User: The target is the DUF6673 domain-containing protein from Ruthenibacterium.

Target sequence: MATIKVLDTELELDLLDADELEKVDAALQAVEGDAQQDPALSQADNMRKQVGAVRKAFDTIFGEGTGLRVMGEKNHLGVALTAFAQLTDAVQTQRAEFERSISSIKAKYSPNRAQRRAAAKK

Starting binder sequence: SIERAVRVLLILFKLLVRLLIFLIQNYDGNDEDAEIIEEAFEKIQETQEKIEKLAEEMPPPEREKIEKILREKLEEAEKAMREFRERRQ

Predicted structure:
């Protein structure tokens, strides 16, 4: 199983497992509506709602209590955005590493492409 | 499947955009939040590019829906970023 790190917490996520991907997909769909900003709420209550939605996303994906472990009790937008961006990066990285691995096997005759691209960005 | 991977990334992308815009709206000038905002926008752009690549393998009706959502949300994020950067200047 692949280990990812969000803030200071290590979590297990393996989106190359089709059943796990399906489970995460369903969990994220259920949470998506909860993150909407409500114009009837105060700014502070909307902050609590947004941070709470991020906490719930972690709980739904990884299990109850995970959002608290990752983000703590504070309703800080910056912490929530950082945690969620790191989760997104981990998801992206898992898919990119798998695709890169498959492409590397297929592109056996062009081994230095990635190296040339990195050099060109200087 | 590819459709599920795209859907997962799209939900994450939409939530990232929503959080980014809300943090910008509540930005008080501190440098730590400014750095978080810039890094999150970079992640949003990377995620959008990944979704576009994966969506190329989907049926045209689904691909077009996804591309529309990406375009609309990225435009919202870009507008918010321009306002954020202008406030810092």
């Amino acid at each position: 199983m692949a280990t990812i790190k969000v803030l200071d917490t290590e979590l297990e996520l393996d989106l190359l497992d089709a059943d796990e991907l399906e489970k995460v997909d369903a969990a994220l769909q259920a949470v998506e509506g909860d993150a909407q900003q409500d114009p009837a709420l105060s700014q502070a209550d909307n902050m609590r709602k947004q941070v709470g939605a991020v906490r719930k996303a972690f709980d739904t994906i990884f299990g109850e209590g995970t959002g608290l472990r990752v983000m703590g009790e504070k309703n800080h937008l910056g912490v929530a955005l950082t945690a969620f961006a790191q989760l997104t990066d981990a998801v992206q990285t898992q898919r990119a590493e798998f695709e890169r691995s498959i492409s590397s096997i297929k592109a056996k005759y062009s081994p230095n492409r990635a190296q040339r691209r990195a050099a060109a960005k200087k | 499947s590819i459709e599920r991977a795209v859907r997962v990334l799209l939900i994450l992308f939409k939530l990232l955009v929503r959080l980014l815009i809300f943090l910008i709206q509540n930005y008080d000038g501190n440098d730590e939040d400014a750095e978080i905002i810039e890094e999150a926008f970079e992640k949003i752009q990377e995620t959008q590019e990944k979704i576009e690549k994966l969506a190329e393998e989907m049926p045209p009706p689904e691909r077009e829906k996804i591309e529309k959502i990406l375009r609309e949300k990225l435009e919202e994020a870009e507008k918010a970023m321009r306002e954020f950067r202008e406030r810092r200047q």

Advisor: Every structure and every effect on binding described here comes from computation, not experiment.

User: Would a binder with glycine in place of Arg18 and alanine in place of Leu19 be a stronger or a weaker candidate?

Advisor: Much weaker, the predictions say. Both sit in the binder's first helix. Arg18 hydrogen-bonds to the backbone of target Glu32, and Leu19 rests against target Val54, Leu81 and Phe84. Glycine makes only a backbone hydrogen bond to target Gln37, and alanine keeps only Leu81. Lost hydrophobic contact and a floppier helix could both contribute. The starting design remains the parent sequence.

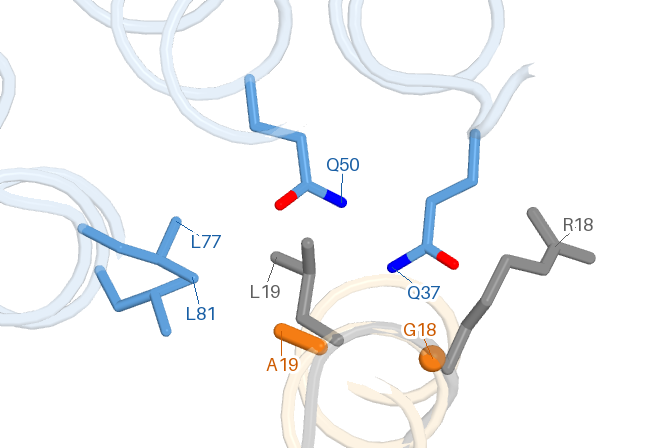
Gly18 and Ala19 with target Gln37, Gln50, Leu77 and Leu81, the old binder overlaid on the new pose, with old side chains gray, new ones orange and target residues blue. Here and below, any dashes link polar atoms that lie close in one sampled model; the text counts only contacts that most of the models share.

User: Would you expect proline in place of Arg18 to help the binder engage?

Advisor: No, it should hinder engagement severely. Arginine reaches target Glu32, Ala35 and Gln36, whereas the variant cannot be placed reliably. Proline lacks the backbone hydrogen a helix needs, so it probably distorts this one.

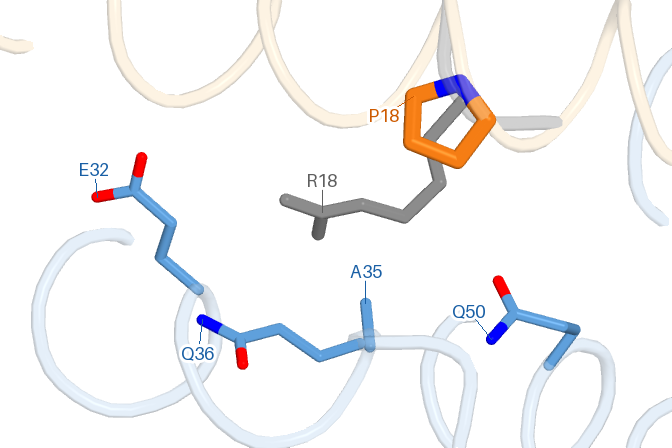
Proline at 18, overlaid on the earlier pose, with target Glu32, Ala35, Gln36 and Gln50.

User: With glutamine in place of Leu19, is binding tightened or loosened?

Advisor: Greatly loosened, by the look of the model. No dependable pose emerges. Leucine's partners on the target, Val54, Leu81 and Phe84, are all hydrophobic and would presumably leave a polar amide unsatisfied.

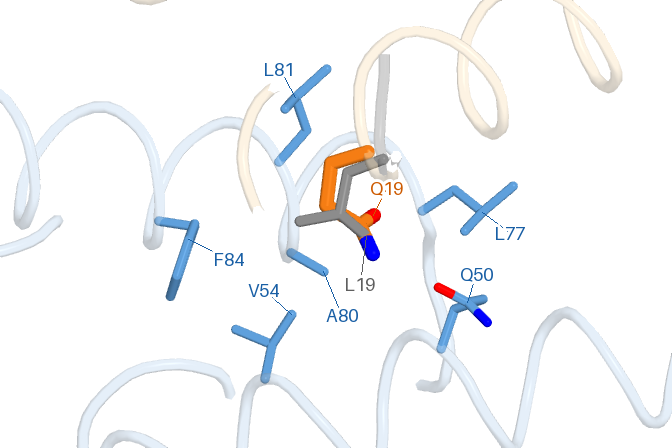
Glutamine at 19, overlaid on the earlier pose, with target Val54, Leu81 and Phe84.

User: What happens to binding if we go with alanine in place of Leu12?

Advisor: It is predicted to improve. This first-helix leucine touches target Leu28, Phe84, Thr88 and Val91, and alanine keeps just Leu28 and Phe84. Although binder Arg7 loses its salt bridge to target Asp25, binder Leu15 now reaches target Val31, and binder Leu20 reaches target Leu81. The smaller side chain may let the helix settle more comfortably. This becomes the parent sequence.

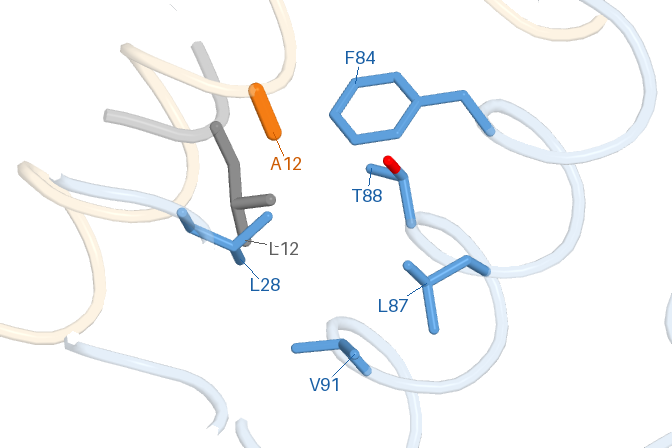
Alanine at 12 with target Leu28, Phe84, Thr88 and Val91.

User: Is the variant with isoleucine in place of Val8 a poorer binder than the parent sequence?

Advisor: Yes, it is predicted to be poorer. Valine, one turn before Ala12, touches target Asp25, Leu28 and Gln29. Isoleucine loses Gln29, and farther along, binder Leu16 and Leu20 lose target Thr88 and Leu81, respectively. The extra bulk may nudge the helix out of position.

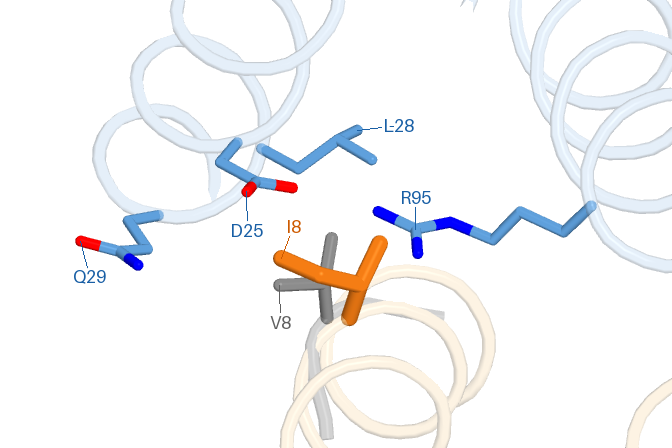
Isoleucine at 8 with target Asp25, Leu28 and Gln29.

User: Take phenylalanine in place of both Leu16 and Leu19, with isoleucine in place of Leu54. Tell me plainly whether that helps or harms.

Advisor: It harms predicted binding badly. Binder Phe16 keeps target Phe84 and Ala85 but loses Thr88. Phe19 adds target Val54, Leu77 and Ala80 to leucine's Gln50 and Leu81. In the binder's second helix, Ile54 loses target Ala96. The rings may crowd the interface despite the added contacts, but no single mutation can be blamed.

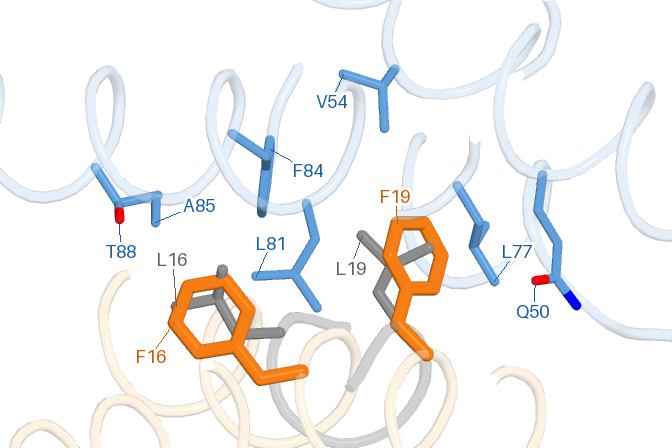
Phenylalanines at 16 and 19 with target Val54, Leu77, Leu81, Phe84 and Ala85.

User: Would phenylalanine in place of Leu16, asparagine in place of Phe22 and leucine in place of Glu57 make a stronger or a weaker candidate?

Advisor: Weaker, according to the model. Binder Phe16 again loses target Thr88. Asn22 trades the ring's contacts with target Gln43, Asn46, Met47, Gln50 and Leu77 for a hydrogen bond to Gln50. Binder Glu57 only grazes target Ser103, and leucine there finds no lasting partner. This step cannot separate their effects.

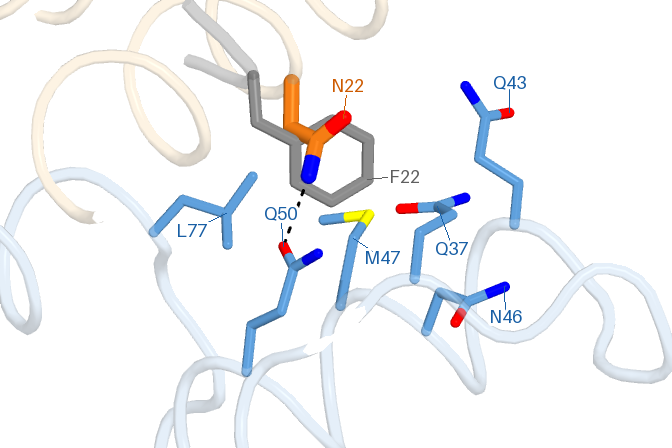
Asparagine at 22 with target Gln43, Met47, Gln50 and Leu77.

User: Would you expect histidine in place of Leu9 to help engagement?

Advisor: No, it should hinder it. This first-helix leucine lies against target Gln92, and histidine also reaches Arg95. However, binder Ala5 loses that arginine, and binder Glu46 comes near the like charge of target Asp89. A mostly neutral ring probably gains too little from Arg95 to compensate.

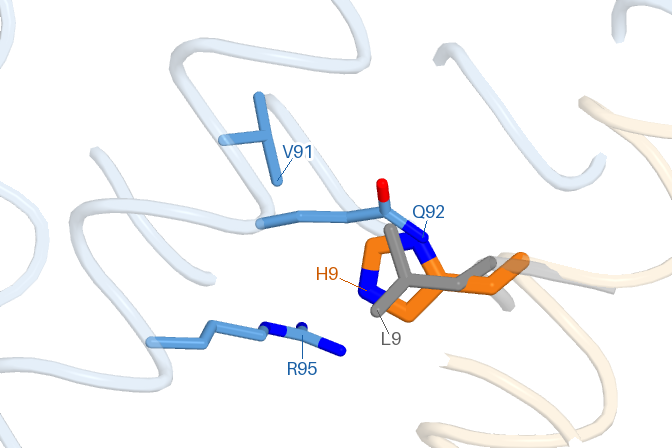
Histidine at 9 with target Val91, Gln92 and Arg95.

User: With leucine in place of both Ile2 and Arg18, is binding tightened or loosened?

Advisor: Sharply loosened, in the prediction. Near the binder's N-terminus, position 2 loses target Glu99. Arg18 only brushes the target around Glu32 to Gln37 and at Gln50, while Leu18 rests on Ala35. These modest changes do not explain so large a drop, or show which mutation causes it.

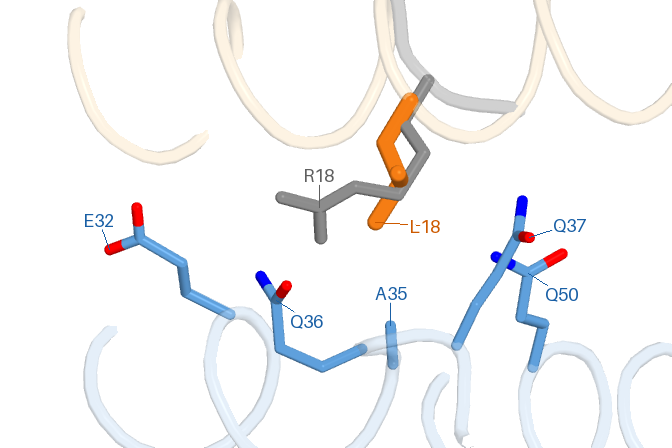
Leucine at 18 with target Glu32, Ala35, Gln36 and Gln37.

User: What happens with glutamine in place of Leu23?

Advisor: Predicted binding gets weaker. Late in the first helix, leucine covers target Leu77 and Gly78. Glutamine keeps Leu77, adds Leu81 and hydrogen-bonds to the Gly78 backbone. That bond probably does not repay the cost of putting a polar group among leucines.

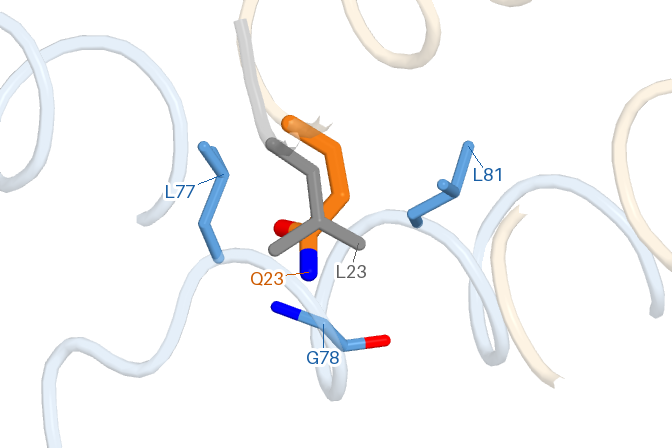
Glutamine at 23 with target Leu77, Gly78 and Leu81.

User: Do tyrosine in place of Ser1, tryptophan in place of Ala5 and histidine in place of Ile51 give a poorer binder than the parent sequence?

Advisor: Yes, a far poorer one, as modelled. Binder Ser1 only skims the target, whereas tyrosine meets target Leu21 and Phe98. Trp5 adds target Leu15, Leu21 and Gln94 to alanine's Arg95. In the second helix, His51 turns a faint contact with target Gln92 into a hydrogen bond. These gains leave the result unexplained.

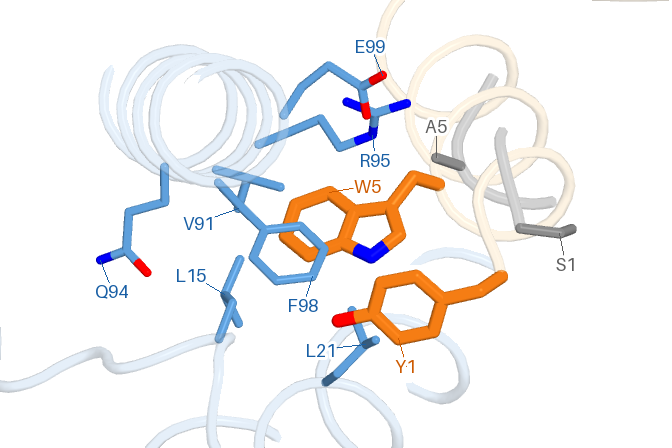
Tyrosine at 1 and tryptophan at 5 with target Leu15, Leu21, Arg95 and Phe98.

User: Tell me plainly whether glutamine in place of Lys50, with lysine in place of Leu54, helps or harms.

Advisor: It harms, by the prediction. Both are in the second helix. Position 50 keeps target Gln92 but loses its salt bridge to Asp89. Position 54 gives up target Ala96 and scarcely reaches Glu99. Either change could matter, and the parent sequence stays.

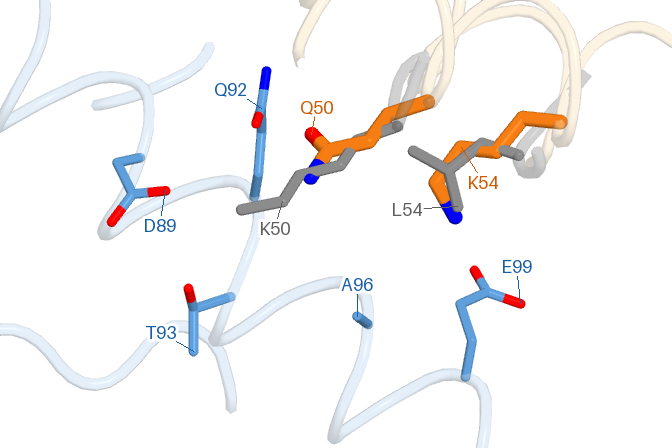
Glutamine at 50 and lysine at 54 with target Asp89, Gln92, Ala96 and Glu99.

User: Would asparagine in place of Phe22, on its own, make a stronger or a weaker candidate?

Advisor: Stronger, the model suggests. The ring's broad contact, including target Met47 and Leu77, again gives way to a hydrogen bond with Gln50. This part of the target is rich in amides, which may suit a small polar partner. The earlier setback with Asn22 therefore probably involved its companions, Phe16 and Leu57. This is the new parent sequence.

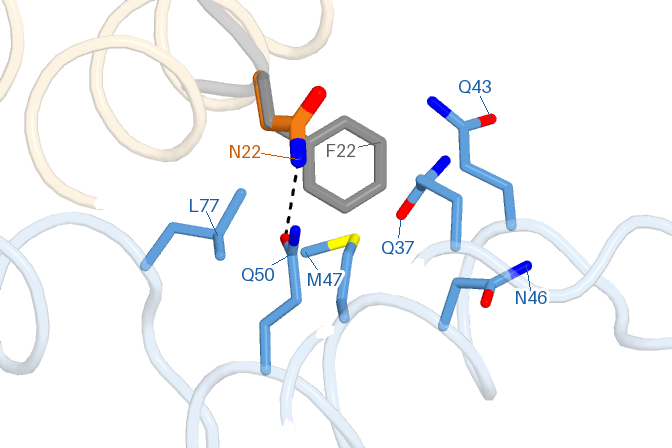
Asparagine at 22 with target Gln37, Gln43, Asn46 and Gln50.

User: Would you expect valine in place of Leu19 to help?

Advisor: No, it should hinder engagement greatly. Leucine touches target Gln50 and Leu81 here, but the valine variant has no trustworthy pose. Valine is shorter and less comfortable in a helix, so being hydrophobic is apparently not enough.

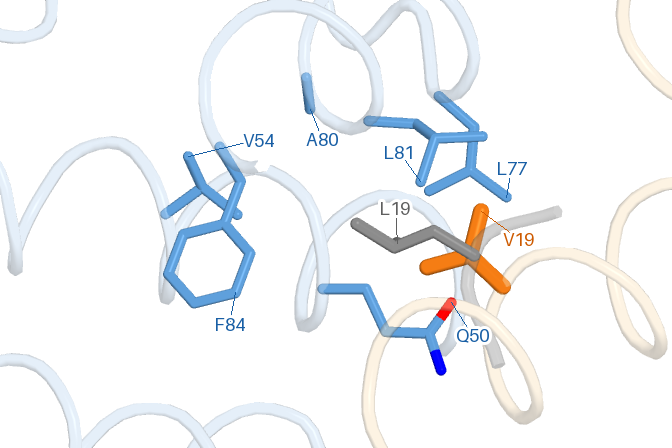
Valine at 19 with target Gln50, Val54, Leu81 and Phe84.

User: With asparagine in place of Leu19, is binding tightened or loosened?

Advisor: Much loosened, going by the prediction. Again the binder cannot be positioned with confidence. Asparagine is close to leucine in shape, but its polar tip probably suits the surface around target Leu81 as poorly as glutamine's does.

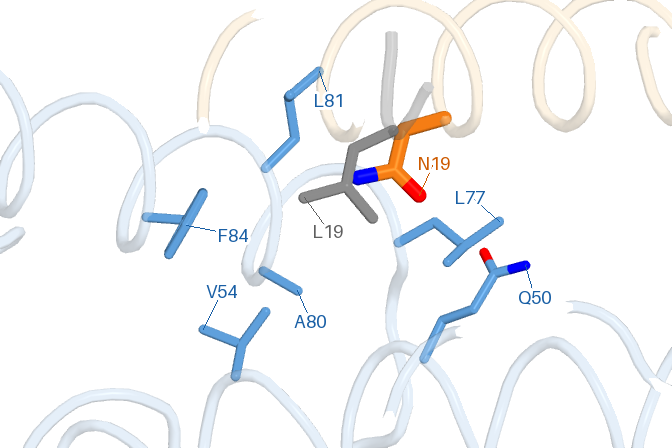
Asparagine at 19 with target Gln50, Val54, Leu81 and Phe84.

User: What happens if we go with glutamate in place of Leu9 and isoleucine in place of Lys50?

Advisor: Binding is expected to improve. Binder Glu9 keeps leucine's contact with target Gln92, adds a hydrogen bond to it and forms a salt bridge with Arg95, supplying the negative charge histidine lacks. Ile50 stays against target Gln92 but gives up the salt bridge to Asp89. Elsewhere, binder Lys14 pairs with target Glu32. Glutamate's charge is a plausible cause, though neither mutation is tested alone. Both enter the parent sequence.

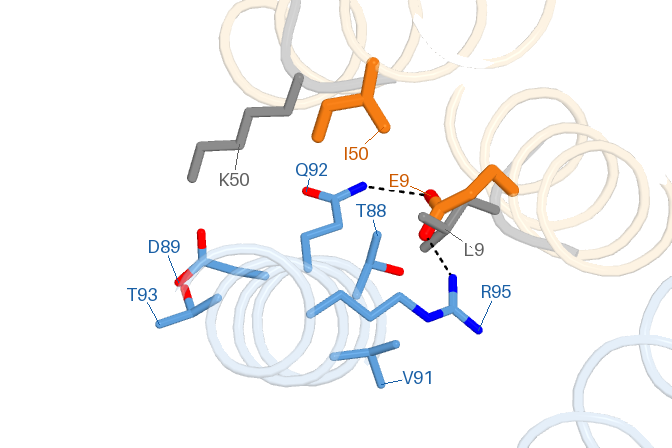
Glutamate at 9 and isoleucine at 50 with target Asp89, Gln92 and Arg95.

User: Do isoleucine in place of Leu15, leucine in place of Arg18 and arginine in place of Glu35 give a poorer binder than the parent sequence?

Advisor: No, a better one is predicted. Binder Ile15 adds target Leu28 and Glu32 to leucine's Val31 and Phe84. Leu18 replaces a hydrogen bond to the backbone of target Ala35 with contact against Ala35 and Gln36. Binder position 35, in the second helix, has no stable partner either way. Closer hydrophobic packing may help, but the credit is shared, and Leu18's earlier showing alongside Leu2 suggests that context matters. All three are carried forward.

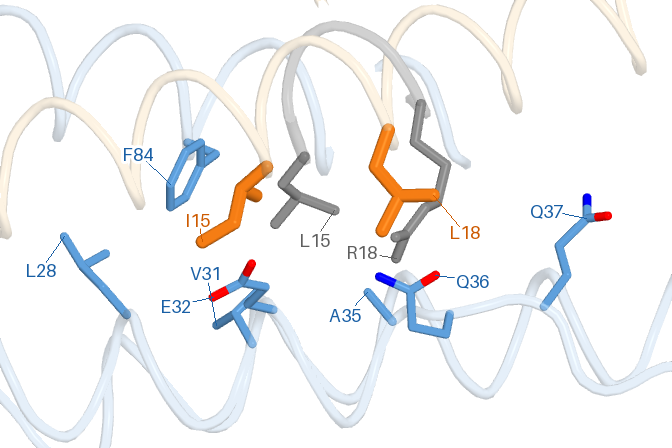
Isoleucine at 15 and leucine at 18 with target Leu28, Val31, Ala35, Gln36 and Phe84.

User: Which design is best overall?

Advisor: This last one, carrying Glu9, Ala12, Ile15, Leu18, Asn22, Arg35 and Ile50. It is predicted to bind far better than the start, with a confidently modelled interface.

Final sequence: SIERAVRVELIAFKILVLLLINLIQNYDGNDEDARIIEEAFEKIQETQEIIEKLAEEMPPPEREKIEKILREKLEEAEKAMREFRERRQ

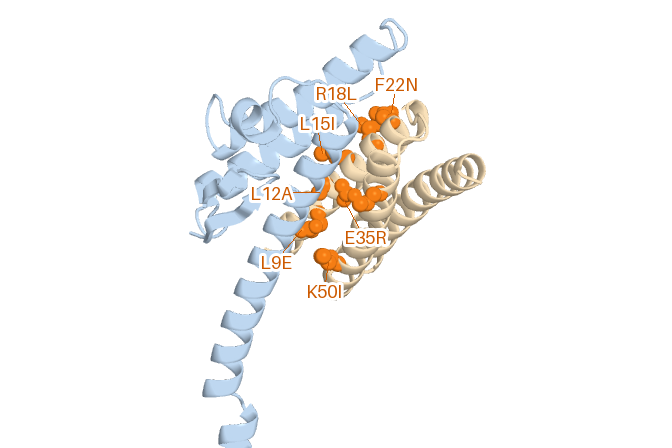
The final complex, with the target pale blue, the binder pale orange and side chains that differ from the start as orange spheres.

User: What does this target want from a binder?

Advisor: The predictions favor a helix with a carefully sized hydrophobic face. Binder Leu19, against target Val54, Leu81 and Phe84, looks especially sensitive, since every variant replacing it fares far worse. Small Ala12 and aliphatic Ile15 and Leu16 also meet target Phe84, while binder Leu23 covers target Leu77 and Val8 is preferred to isoleucine.

Around that core, they favor matched polar partners: binder Asn22 with target Gln37 and Gln50, Glu9 with target Gln92 and Arg95, Arg7 with target Asp25, and Lys14 with target Glu32. The second helix adds binder Ile36 and Ala40 against target Leu81, and Lys43 against target Asp89. Glu9, Ile15, Leu18 and Ile50 are supported only in combination.

The predictions argue against proline at binder position 18, amides at 19 or 23, valine at 19 and histidine at 9. Combinations adding large aromatic rings also fare poorly, so extra contact alone is no guide to better predicted binding.